Designing a minibinder against a Polyangiaceae protein-tyrosine-phosphatase

How can one small protein satisfy a surface that is both greasy and charged? This site on a protein-tyrosine-phosphatase from Polyangiaceae combines helices bearing hydrophobic side chains, loops with exposed backbone, and scattered arginines. A binder must cover nonpolar surface while finding partners for the polar groups it buries.

Target sequence: MSELENFSFVLPGELAGMAYPHAPRAVEELVELGFRSMVSLSRRAPSPHALGSLVHLHCPLADFTRIPSVDLLRAVAFLERAPRPAVVHGEGGIGRTGVVLACRLVALGRSSTEAIHEVRRARPGSIDDPELEASVEEFELFYRSGREPSTSAPFNFAPASPLDRVVHGAERPGFGMALWSASGIRSSVVAPPGAAQHPDPSDAPVEAWLGFMARQGMREVLCLLDEGELALHRVPLLGRYQREFLRVTHVPLEGGAIPSPDALERALAALRRAEAGGAPIVVHCASGAGRAAVVLAAWLRARHGLAPDAAIGVIRDHARHFGARREPLKAGPAARDLLASVPARG

Starting binder sequence: MTRKEITKYLKKQFKSFGLSKKELKKLVDSFIKFIKLIDPDFVSAYDEDDILFIDDDDDDEEDIRYLNMFLFHFILYPDPDVFDILFK

Predicted structure:
């Protein structure tokens, strides 16, 4: 090693750390070793002239303090996209450098404990402060929260209530992939893993949802997605439903808004029709927690005579029993007024 | 969640980025648009001035967990319109 101070790989041939590259030939040596990118965590970055052809991020991080997870994600996001091998440097290549290297390992599947251990093994003395360790631990929690499923119930599926066996709620097909689909639509810089050229390049998420609904005995579907939401699906969703369900009803509702009384009545008519035919029906919006929940609460009002607050409570609590999530008041407290306006049949 | 609540969340999260008011507004607009592509019900169609009344503390924790999830993807796969703000 000549010009590269405190240099070592954490991932052989892919990711290394080092001290500040102050020597004029340090970057030349990195290029000769095949390095393609660099992250600088120091207050001052090497000049653009000195960096030459390296793809570079200047991500200055405060020393001797807790590093916010968003700042670490910025560095990790760059490393995910950057050409390899990549090198990360601070001043000494020990503290901040060690944290960023560990957070990259966390993003690759290690726990914070494993990541810190691996970095220290490759780079003795790294991550030498409790606040730096805490930064990696907090990053792992942040990173995991971005990947965990939102409900334990598959597809956020549950019966609406214990009061009948007909009406059910769920998320839309592909909602579990929705973050990746939305990311692919937005991003034009670097294609993310799993965010293909198409928001949903295959039938698989739709087929999984349909197979699940068939196994649950669902015979009918009430789709509450608006036209904009349907346009985002590459699979023509309503047409695909028509091949699988006895009856498909589409009542588009604006997300985040209180349904009109007329749209709500069209939704309730579909539920009455399913009950009359003895056909279990699944009502879905995007997540299954908002628009679907309003419709389910309205059903309890109209069909089972519950007072508005009782209907809201039953929908919420019964879903929780199954590990699902329903929030009939998600759009705001005015949803209670809409529910109060629904004639209770008794 | 209201726009006001989401703005407060993002201001806290991006405090270290040294954003101008104009940059923060642009990030908030882009973030809300991103969330609406995923789950339009997550963002209220109505502005709400009353910040006191969330009926259930579990709902607040759940909303923050979702916001963390959205923010994770928002930074990891950035929109070109805000790329320079995120990686300046």
């Amino acid at each position: 090693m000549s010009e590269l101070e405190n240099f070592s790989f954490v991932l052989p041939g892919e990711l290394a750390g080092m001290a500040y590259p102050h020597a004029p030939r340090a970057v030349e040596e990195l290029v000769e070793l095949g390095f393609r990118s660099m992250v600088s965590l120091s207050r001052r970055a090497p000049s653009p002239h000195a960096l030459g052809s390296l793809v570079h991020l200047h991500c200055p991080l405060a020393d001797f303090t807790r590093i916010p997870s968003v700042d670490l994600l910025r560095a990790v996001a760059f490393l995910e996209r950057a050409p390899r091998p990549a090198v990360v440097h601070g001043e000494g290549g020990i503290g901040r450098t060690g944290v960023v290297l560990a957070c990259r390992l966390v993003a690759l599947g290690r726990s914070s404990t494993e990541a810190i251990h691996e970095v220290r093994r490759a780079r003795p003395g790294s991550i030498d402060d409790p606040e730096l360790e805490a930064s990696v631990e907090e990053f792992e929690l942040f990173y995991r929260s971005g990947r965990e499923p939102s409900t334990s119930a598959p597809f956020n599926f549950a019966p609406a209530s214990p009061l009948d066996r007909v009406v059910h709620g769920a998320e839309r097909p592909g909602f579990g992939m929705a973050l990746w689909s939305a990311s692919g639509i937005r991003s034009s810089v670097v294609a993310p893993p799993g965010a293909a050229q198409h928001p949903d390049p295959s039938d698989a998420p739709v087929e999984a949802w349909l197979g699940f609904m068939a196994r649950q005995g669902m015979r009918e579907v009430l789709c509450l997605l608006d036209e904009g939401e349907l346009a985002l699906h590459r699979v023509p969703l309503l047409g695909r439903y028509q091949r699988e369900f006895l009856r498909v009803t589409h009542v588009p509702l604006e997300g985040g808004a209180i349904p009109s009384p007329d749209a709500l009545e069209r939704a309730l008519a579909a539920l009455r029709r399913a009950e009359a035919g003895g056909a279990p029906i699944v009502v879905h919006c995007a997540s299954g927690a908002g628009r679907a929940a309003v419709v389910l609460a309205a059903w309890l009002r109209a069909r089972h005579g519950l007072a508005p607050d009782a209907a809201i409570g039953v929908i919420r609590d019964h879903a929780r029993h199954f590990g699902a999530r329903r929030e009939p008041l998600k759009a705001g407290p005015a949803a209670r007024d809409l529910l109060a306006s629904v004639p209770a049949r008794g | 969640m209201t726009r006001k609540e989401i703005t407060k969340y993002l201001k806290k999260q991006f405090k270290s980025f040294g954003l101008s008011k104009k940059e923060l507004k642009k990030l908030v607009d882009s973030f809300i648009k991103f969330i609406k592509l995923i789950d339009p019900d997550f963002v209220s169609a109505y502005d709400e001035d009353d910040i006191l009344f969330i009926d259930d503390d579990d709902d607040d924790e759940e909303d923050i967990r979702y916001l963390n999830m959205f923010l994770f993807h928002f930074i990891l796969y950035p929109d070109p319109d805000v790329f320079d703000i995120l990686f300046k």

Every structure here is computed, and every verdict on binding is a prediction from those models, not a measurement.

The binder has 88 residues and four helices. Its first, third and fourth helices gather around the target helix carrying Val70, Leu73 and Arg74, while the loop after its second helix reaches the target's Gly256 and Arg291. Each trial mutates the best binder so far, called the reference, and is compared with it.

1. True or false: p.Leu76Arg with p.Tyr77Phe changes predicted binding very little. True. At the end of the binder's third helix, Arg76 gives up leucine's contact with the target's Ala77 but forms a salt bridge with its Glu80. Next door, Phe77 keeps touching target Ser183 but loses Trp180 and Pro192. Gains and losses may cancel, and the starting design remains the reference.

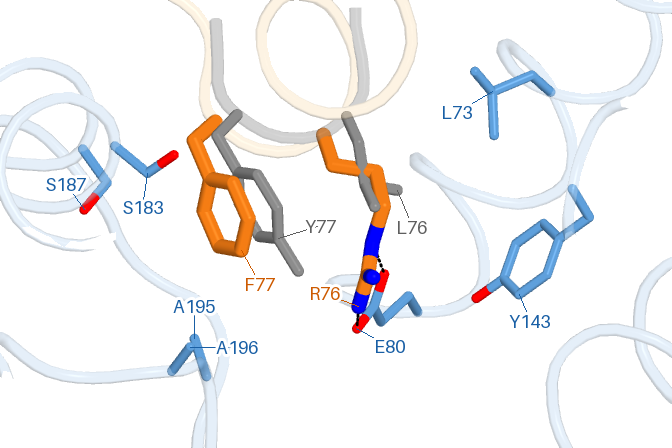
Here p.Tyr77Phe and p.Leu76Arg appear near target Leu73, Glu80 and Ser183, with old side chains gray, new ones orange and target residues blue. Here and below, any dashes link polar atoms that lie close in one sampled model; the text counts only contacts that most of the models share.

2. What do p.Leu71Ile and p.Phe87Asn do to predicted binding? Nothing notable; it holds steady. Binder position 71, in the third helix, only grazes target Val70 with either side chain. In the fourth helix, Phe87 lies against the target's Leu57, Arg74, Ala77 and Arg81, whereas Asn87 makes a hydrogen bond to Arg81. Polar bonding may compensate for the lost packing. Neither mutation is kept.

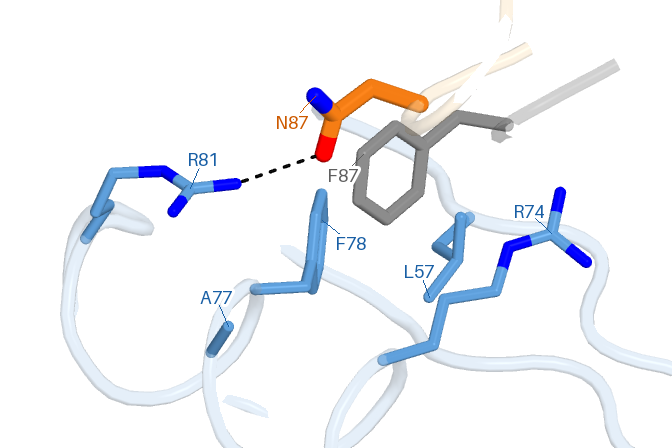
The mutation p.Phe87Asn is shown with target Leu57, Arg74, Ala77 and Arg81.

3. Would you expect p.Tyr46Asp, p.Tyr77Asn and p.Pro80Leu to loosen the binder's modelled hold? No, the hold is about the same. All three sit in loops. Asp46 loses tyrosine's contacts with target Ala257 and Ile258, Asn77 only brushes target Trp180 and Ile185, and Leu80 loses proline's faint contact. The binder shifts and finds contacts elsewhere, which suggests that neither tyrosine is indispensable. The reference stands.

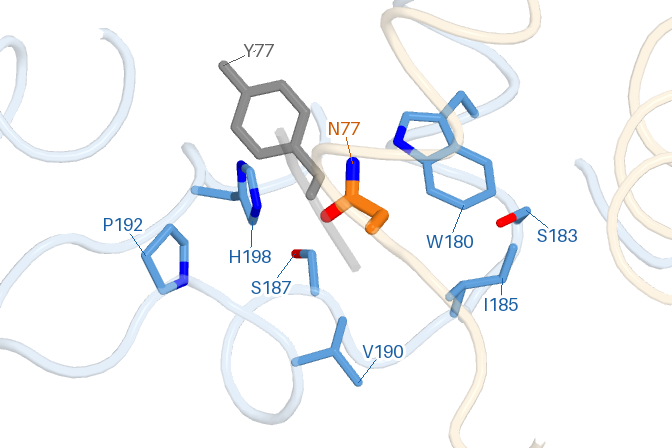
The mutation p.Tyr77Asn is shown with target Trp180, Ser183, Ile185 and Pro192.

4. Is the binder predicted to bind better or worse after p.Phe72Tyr and p.Ile75Asp? Far worse. In the reference, both third-helix residues rest on target Leu73, and Phe72 also meets the target's Tyr143, Gly146 and Arg147. The mutant cannot be placed reliably, so its contacts are unknown. Burying a hydroxyl and a carboxylate on this largely nonpolar patch is plausibly costly, though their effects cannot be separated. Both are dropped.

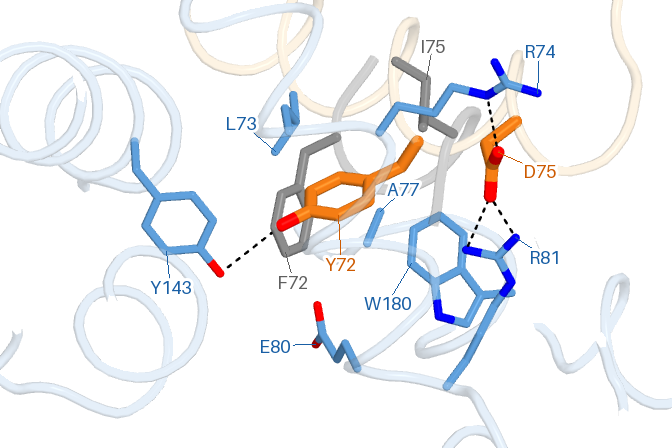
The mutations p.Phe72Tyr and p.Ile75Asp are shown with target Leu73, Arg74 and Tyr143.

5. True or false: p.Phe17Trp, p.Glu62Asp and p.His73Asn together change predicted binding very little. False; it improves greatly. In the first helix, Trp17 keeps phenylalanine's contact with target Arg74 and adds a hydrogen bond to target Asp71, something its ring NH allows. In the third helix, Asp62 loses contact with target Arg325, and Asn73 only skims the target's Gly146, Leu179 and Trp180, which histidine engages more closely. The new bond is a plausible contributor, but no mutation is tested alone. All three enter the reference.

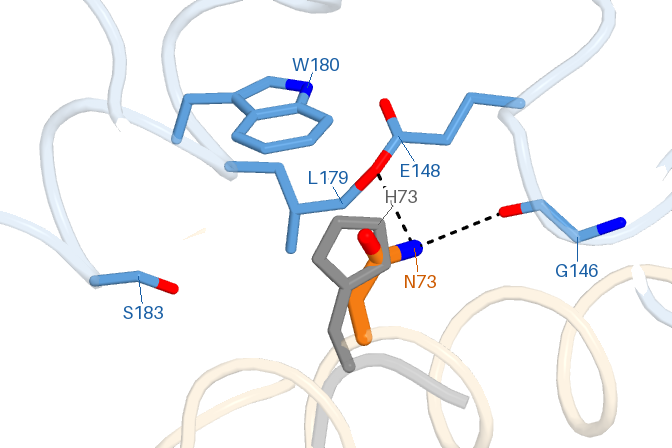
The mutation p.His73Asn is shown with target Gly146, Leu179 and Trp180.

6. What do p.Ile85Leu and p.Leu86Gln do to predicted binding? They weaken it greatly. Little changes locally in the fourth helix: Leu85 loses a faint touch on target Arg74, and Gln86 keeps the backbone hydrogen bond to it. The binder shifts, and its Ala45 leaves target Gly256 and Ala257, but the contacts do not clearly explain so large a loss. The reference stays.

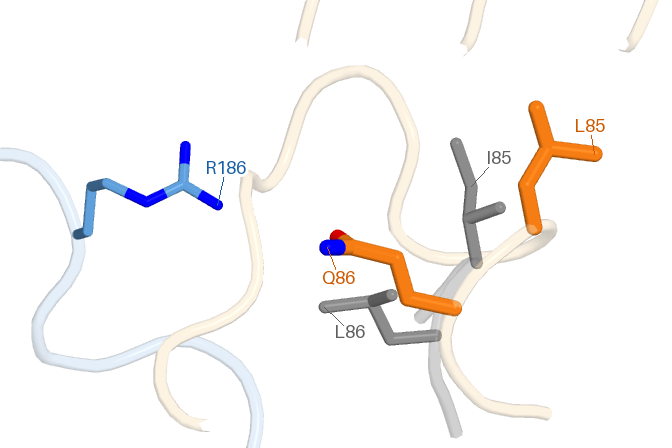
The mutations p.Leu86Gln and p.Ile85Leu are shown with target Arg186.

7. Would you expect p.Phe14Leu and p.Asp41Glu to loosen the modelled hold? No, it is essentially unchanged. Leu14, in the first helix, makes less contact with target Val70 than phenylalanine does. In the loop, Glu41 preserves aspartate's salt bridge and backbone hydrogen bond with target Arg291, although the binder shifts and loses hydrogen bonds to target Gly256. Keeping the negative charge may be what matters. Neither mutation is adopted.

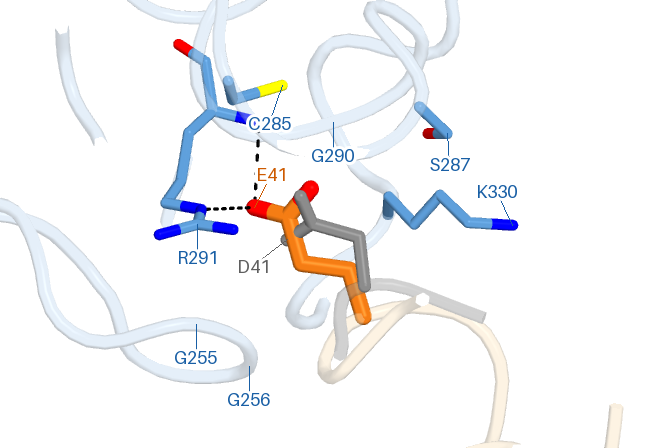
The mutation p.Asp41Glu is shown with target Gly255, Gly256, Gly290 and Arg291.

8. Is predicted binding better or worse after p.Gln13Tyr, p.Val43His and p.Phe87Trp? Far worse. Tyr13, in the first helix, gains packing on target Val70 and Phe142, while His43 swaps one glancing loop contact for another. Trp87 keeps target Arg74 but leaves Leu57, Ala77 and Phe78 for Pro192 and Pro193. The binder shifts, and its Ser16 and Asp39 lose hydrogen bonds. The larger ring may not fit phenylalanine's place, though any of the three could be responsible. All are discarded.

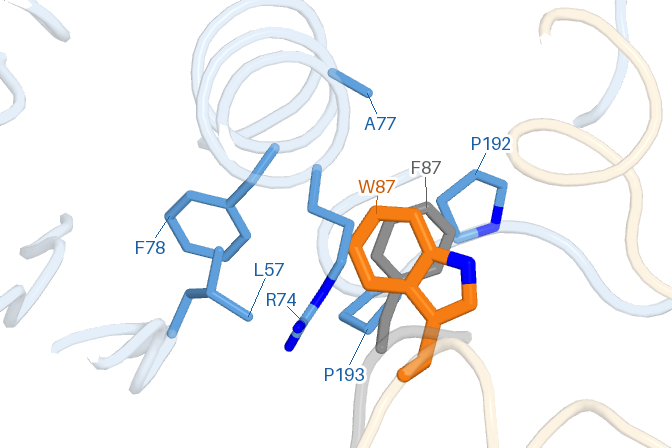
The mutation p.Phe87Trp is shown with target Leu57, Arg74, Phe78, Pro192 and Pro193.

9. True or false: p.Trp17Phe with p.Arg65Lys changes predicted binding very little. False; it deteriorates. Phe17 rests on target Val70 and Arg74 but cannot donate tryptophan's hydrogen bond to target Asp71. In the third helix, Lys65 gains a hydrogen bond to the backbone of target Ser150, where arginine hardly touches the target. This supports a role for Trp17 without isolating it, and the reference is retained.

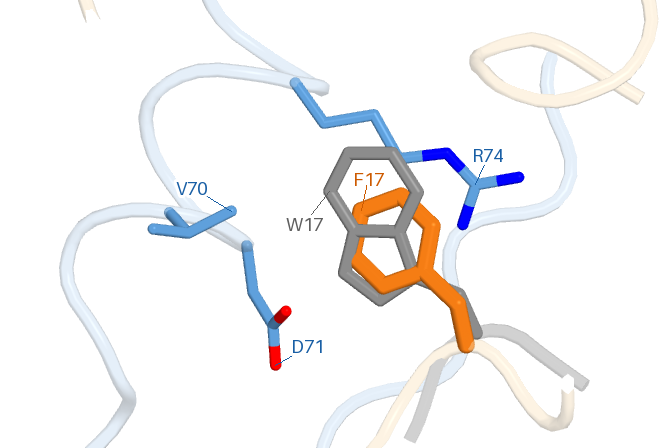
The mutation p.Trp17Phe is shown with target Val70, Asp71 and Arg74.

10. What do p.Asp41Pro, p.Phe87Leu and p.Lys88Phe do to predicted binding? They weaken it sharply. Pro41 still touches target Arg291 but loses aspartate's salt bridge and hydrogen bonds. Leu87 makes no lasting contact, and the terminal Phe88 trades a backbone hydrogen bond with target His58 for packing on target Arg74. The binder shifts, probably because two separate attachment points are disturbed at once. None is kept.

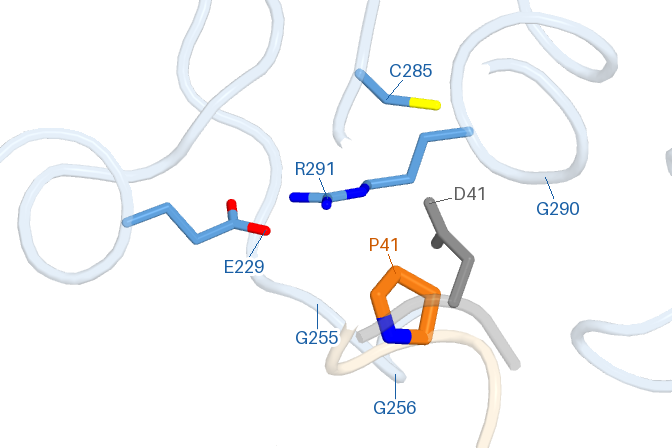
The mutation p.Asp41Pro is shown with target Gly255, Gly256 and Arg291.

11. Would you expect p.Trp17Tyr and p.Asn73His to loosen the modelled hold? Yes, it loosens greatly. Tyr17 stays against target Arg74, but its hydroxyl does not reproduce the bond to target Asp71. His73 presses on target Arg147 and Trp180 more than asparagine does, so extra contact is no guarantee of gain. The result suggests that Trp17, Asn73 or both underlie the improvement in trial 5, and both stay.

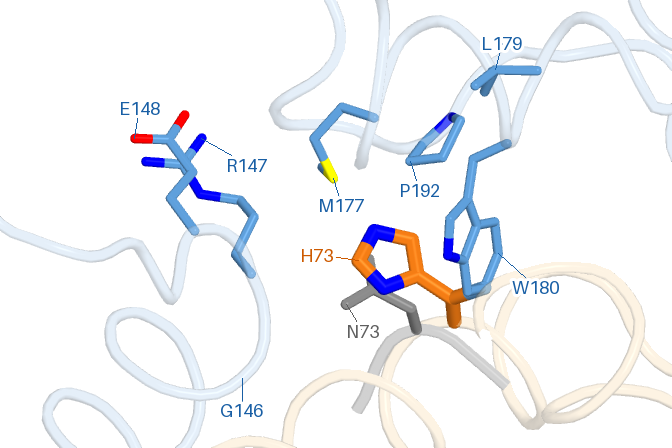
The mutation p.Asn73His is shown with target Gly146, Arg147 and Trp180.

12. Is the binder predicted to bind better or worse after p.Phe72Val and p.Ile75Val? Better. Val72 keeps phenylalanine's contacts with target Leu73, Phe142, Tyr143 and Gly146, losing only Arg147, and Val75 still rests on target Leu73. Nearby, the binder's Leu71 gains target Phe142, and its Leu76 gains target Leu73 and Tyr143. Smaller nonpolar side chains may let the whole third helix settle more snugly. Both valines join the reference.

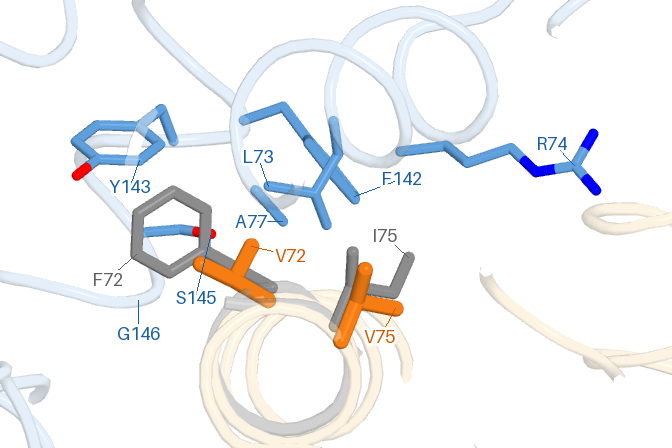
The mutations p.Phe72Val and p.Ile75Val are shown with target Leu73, Phe142, Tyr143 and Gly146.

13. True or false: p.Ile51Trp with p.Ile85Glu changes predicted binding very little. False; it deteriorates. Trp51 reaches target Gly332 and Pro333 from a loop position that otherwise makes no steady contact. Glu85 loses isoleucine's light touch on target Arg74, and its binder neighbours suffer: Leu86 loses its bond to Arg74, and Phe87 leaves target Leu57 and Ala77. As in trial 6, replacing Ile85 may unsettle the fourth helix. Both mutations are dropped.

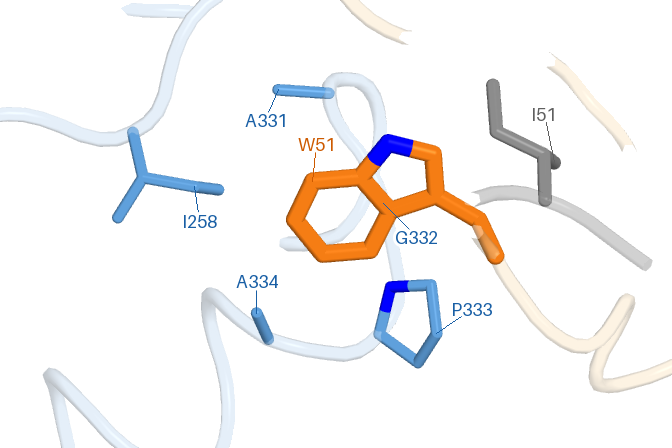
The mutation p.Ile51Trp is shown with target Ala331, Gly332 and Pro333.

14. What do p.Asp39Lys and p.Asp41His do to predicted binding? They weaken it. Lys39 loses aspartate's contact with target Phe175 and its hydrogen bond to target Ser287. His41 abandons target Arg291 and merely brushes target Ser188 as the binder shifts. Removing two negative charges and adding a positive one probably ill suits a pocket lined by arginine. The reference keeps both aspartates.

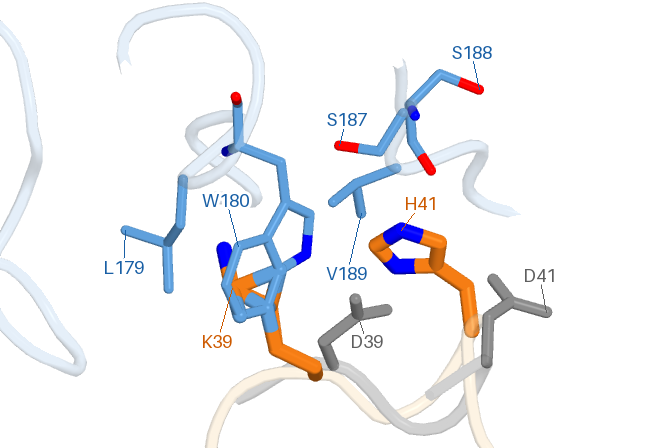
With the old binder laid onto the new pose, p.Asp41His and p.Asp39Lys are shown with target Trp180, Ser187 and Ser188.

15. Would you expect p.Gln13Tyr, p.Asp50Ser and p.Asn73Pro to loosen the modelled hold? Yes, it loosens. Tyr13 gains packing on target Val70, and Ser50 loses a marginal loop contact with target Pro333. Pro73 touches target Trp180 but lacks the hydrogen bond that Asn73 now makes to the backbone of target Gly146. Proline may also distort the third helix, whose Asp62 and Asp63 lose salt bridges to target Arg325 and Lys330. None is carried forward.

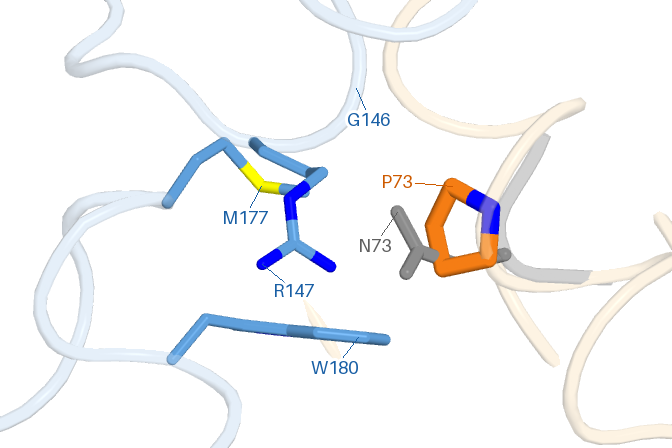
The mutation p.Asn73Pro is shown with target Gly146, Arg147 and Trp180.

16. Is predicted binding better or worse after p.Asp41Leu, p.Tyr66Ile and p.Phe70Met? Worse, and the binder adopts a different pose. Leu41 loses all of aspartate's contacts, including the salt bridge to target Arg291. In the third helix, Ile66 gives up tyrosine's packing on target Ser150 and Arg325, while position 70 has no steady contact either way. Losing the acid at 41 again accompanies a decline, though never as the only change. The reference stands.

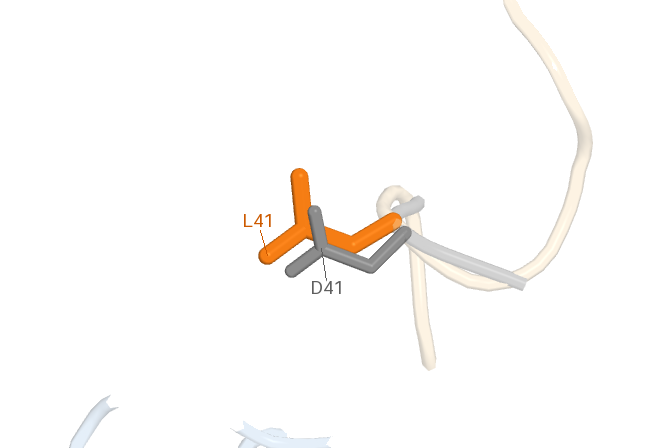
With the old binder laid onto the new pose, p.Asp41Leu is shown with no target residue close enough to draw.

17. True or false: p.Phe34Met with p.Val72Glu changes predicted binding very little. False; it deteriorates. Position 34, in the second helix, makes no steady contact before or after. Glu72 gains a salt bridge to target Arg147 and a hydrogen bond to the backbone of target Gly146, but loses valine's packing on target Phe142. The binder's Asn73 also loses its own bond to Gly146. The new bonds may not repay the cost of burying a charge here. Neither mutation is kept.

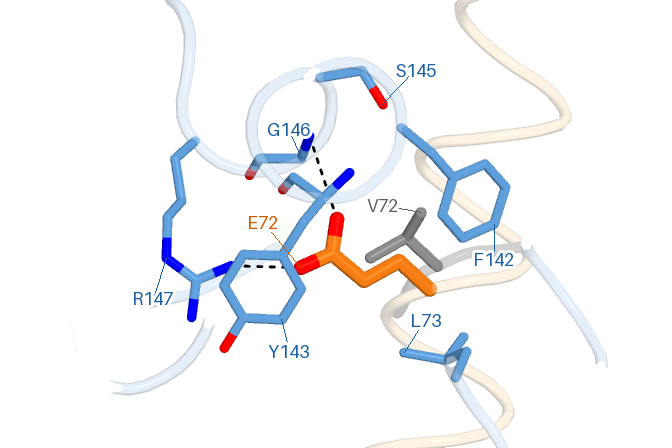
The mutation p.Val72Glu is shown with target Leu73, Phe142, Tyr143, Gly146 and Arg147.

The best design is the one from trial 12, carrying p.Phe17Trp, p.Glu62Asp, p.Phe72Val, p.His73Asn and p.Ile75Val. It is predicted to bind far better than the start, and its interface is modelled with confidence.

Final binder sequence: MTRKEITKYLKKQFKSWGLSKKELKKLVDSFIKFIKLIDPDFVSAYDEDDILFIDDDDDDEDDIRYLNMFLVNFVLYPDPDVFDILFK

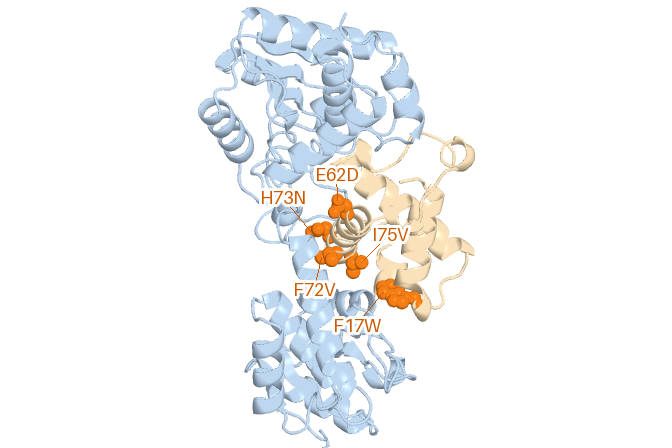
The final complex shows the target in pale blue and the binder in pale orange, with side chains that differ from the start as orange spheres.

So what does this target want? Since the mutations come in groups, the evidence for each position is indirect. The predictions favor small nonpolar side chains at binder positions 72 and 75, against the target's Leu73, Phe142 and Tyr143. They favor tryptophan at 17, lying on target Arg74 and bonding to Asp71, and asparagine at 73, bonding to the backbone of target Gly146. In the binder's loop, they favor an acid at 41 facing target Arg291, with Asp39 beside it bonding to target Ser287. The binder's Asp62 and Asp63 add salt bridges, and its Ile85 and Phe87 seem worth keeping, although asparagine is tolerated at 87.

The predictions weigh against polar or charged groups at 72 and 75, histidine or proline at 73, and loss of the negative charge at 41. They also discourage adding bulk merely to gain contacts, since several designs that touch new target surface are nonetheless predicted to bind less well.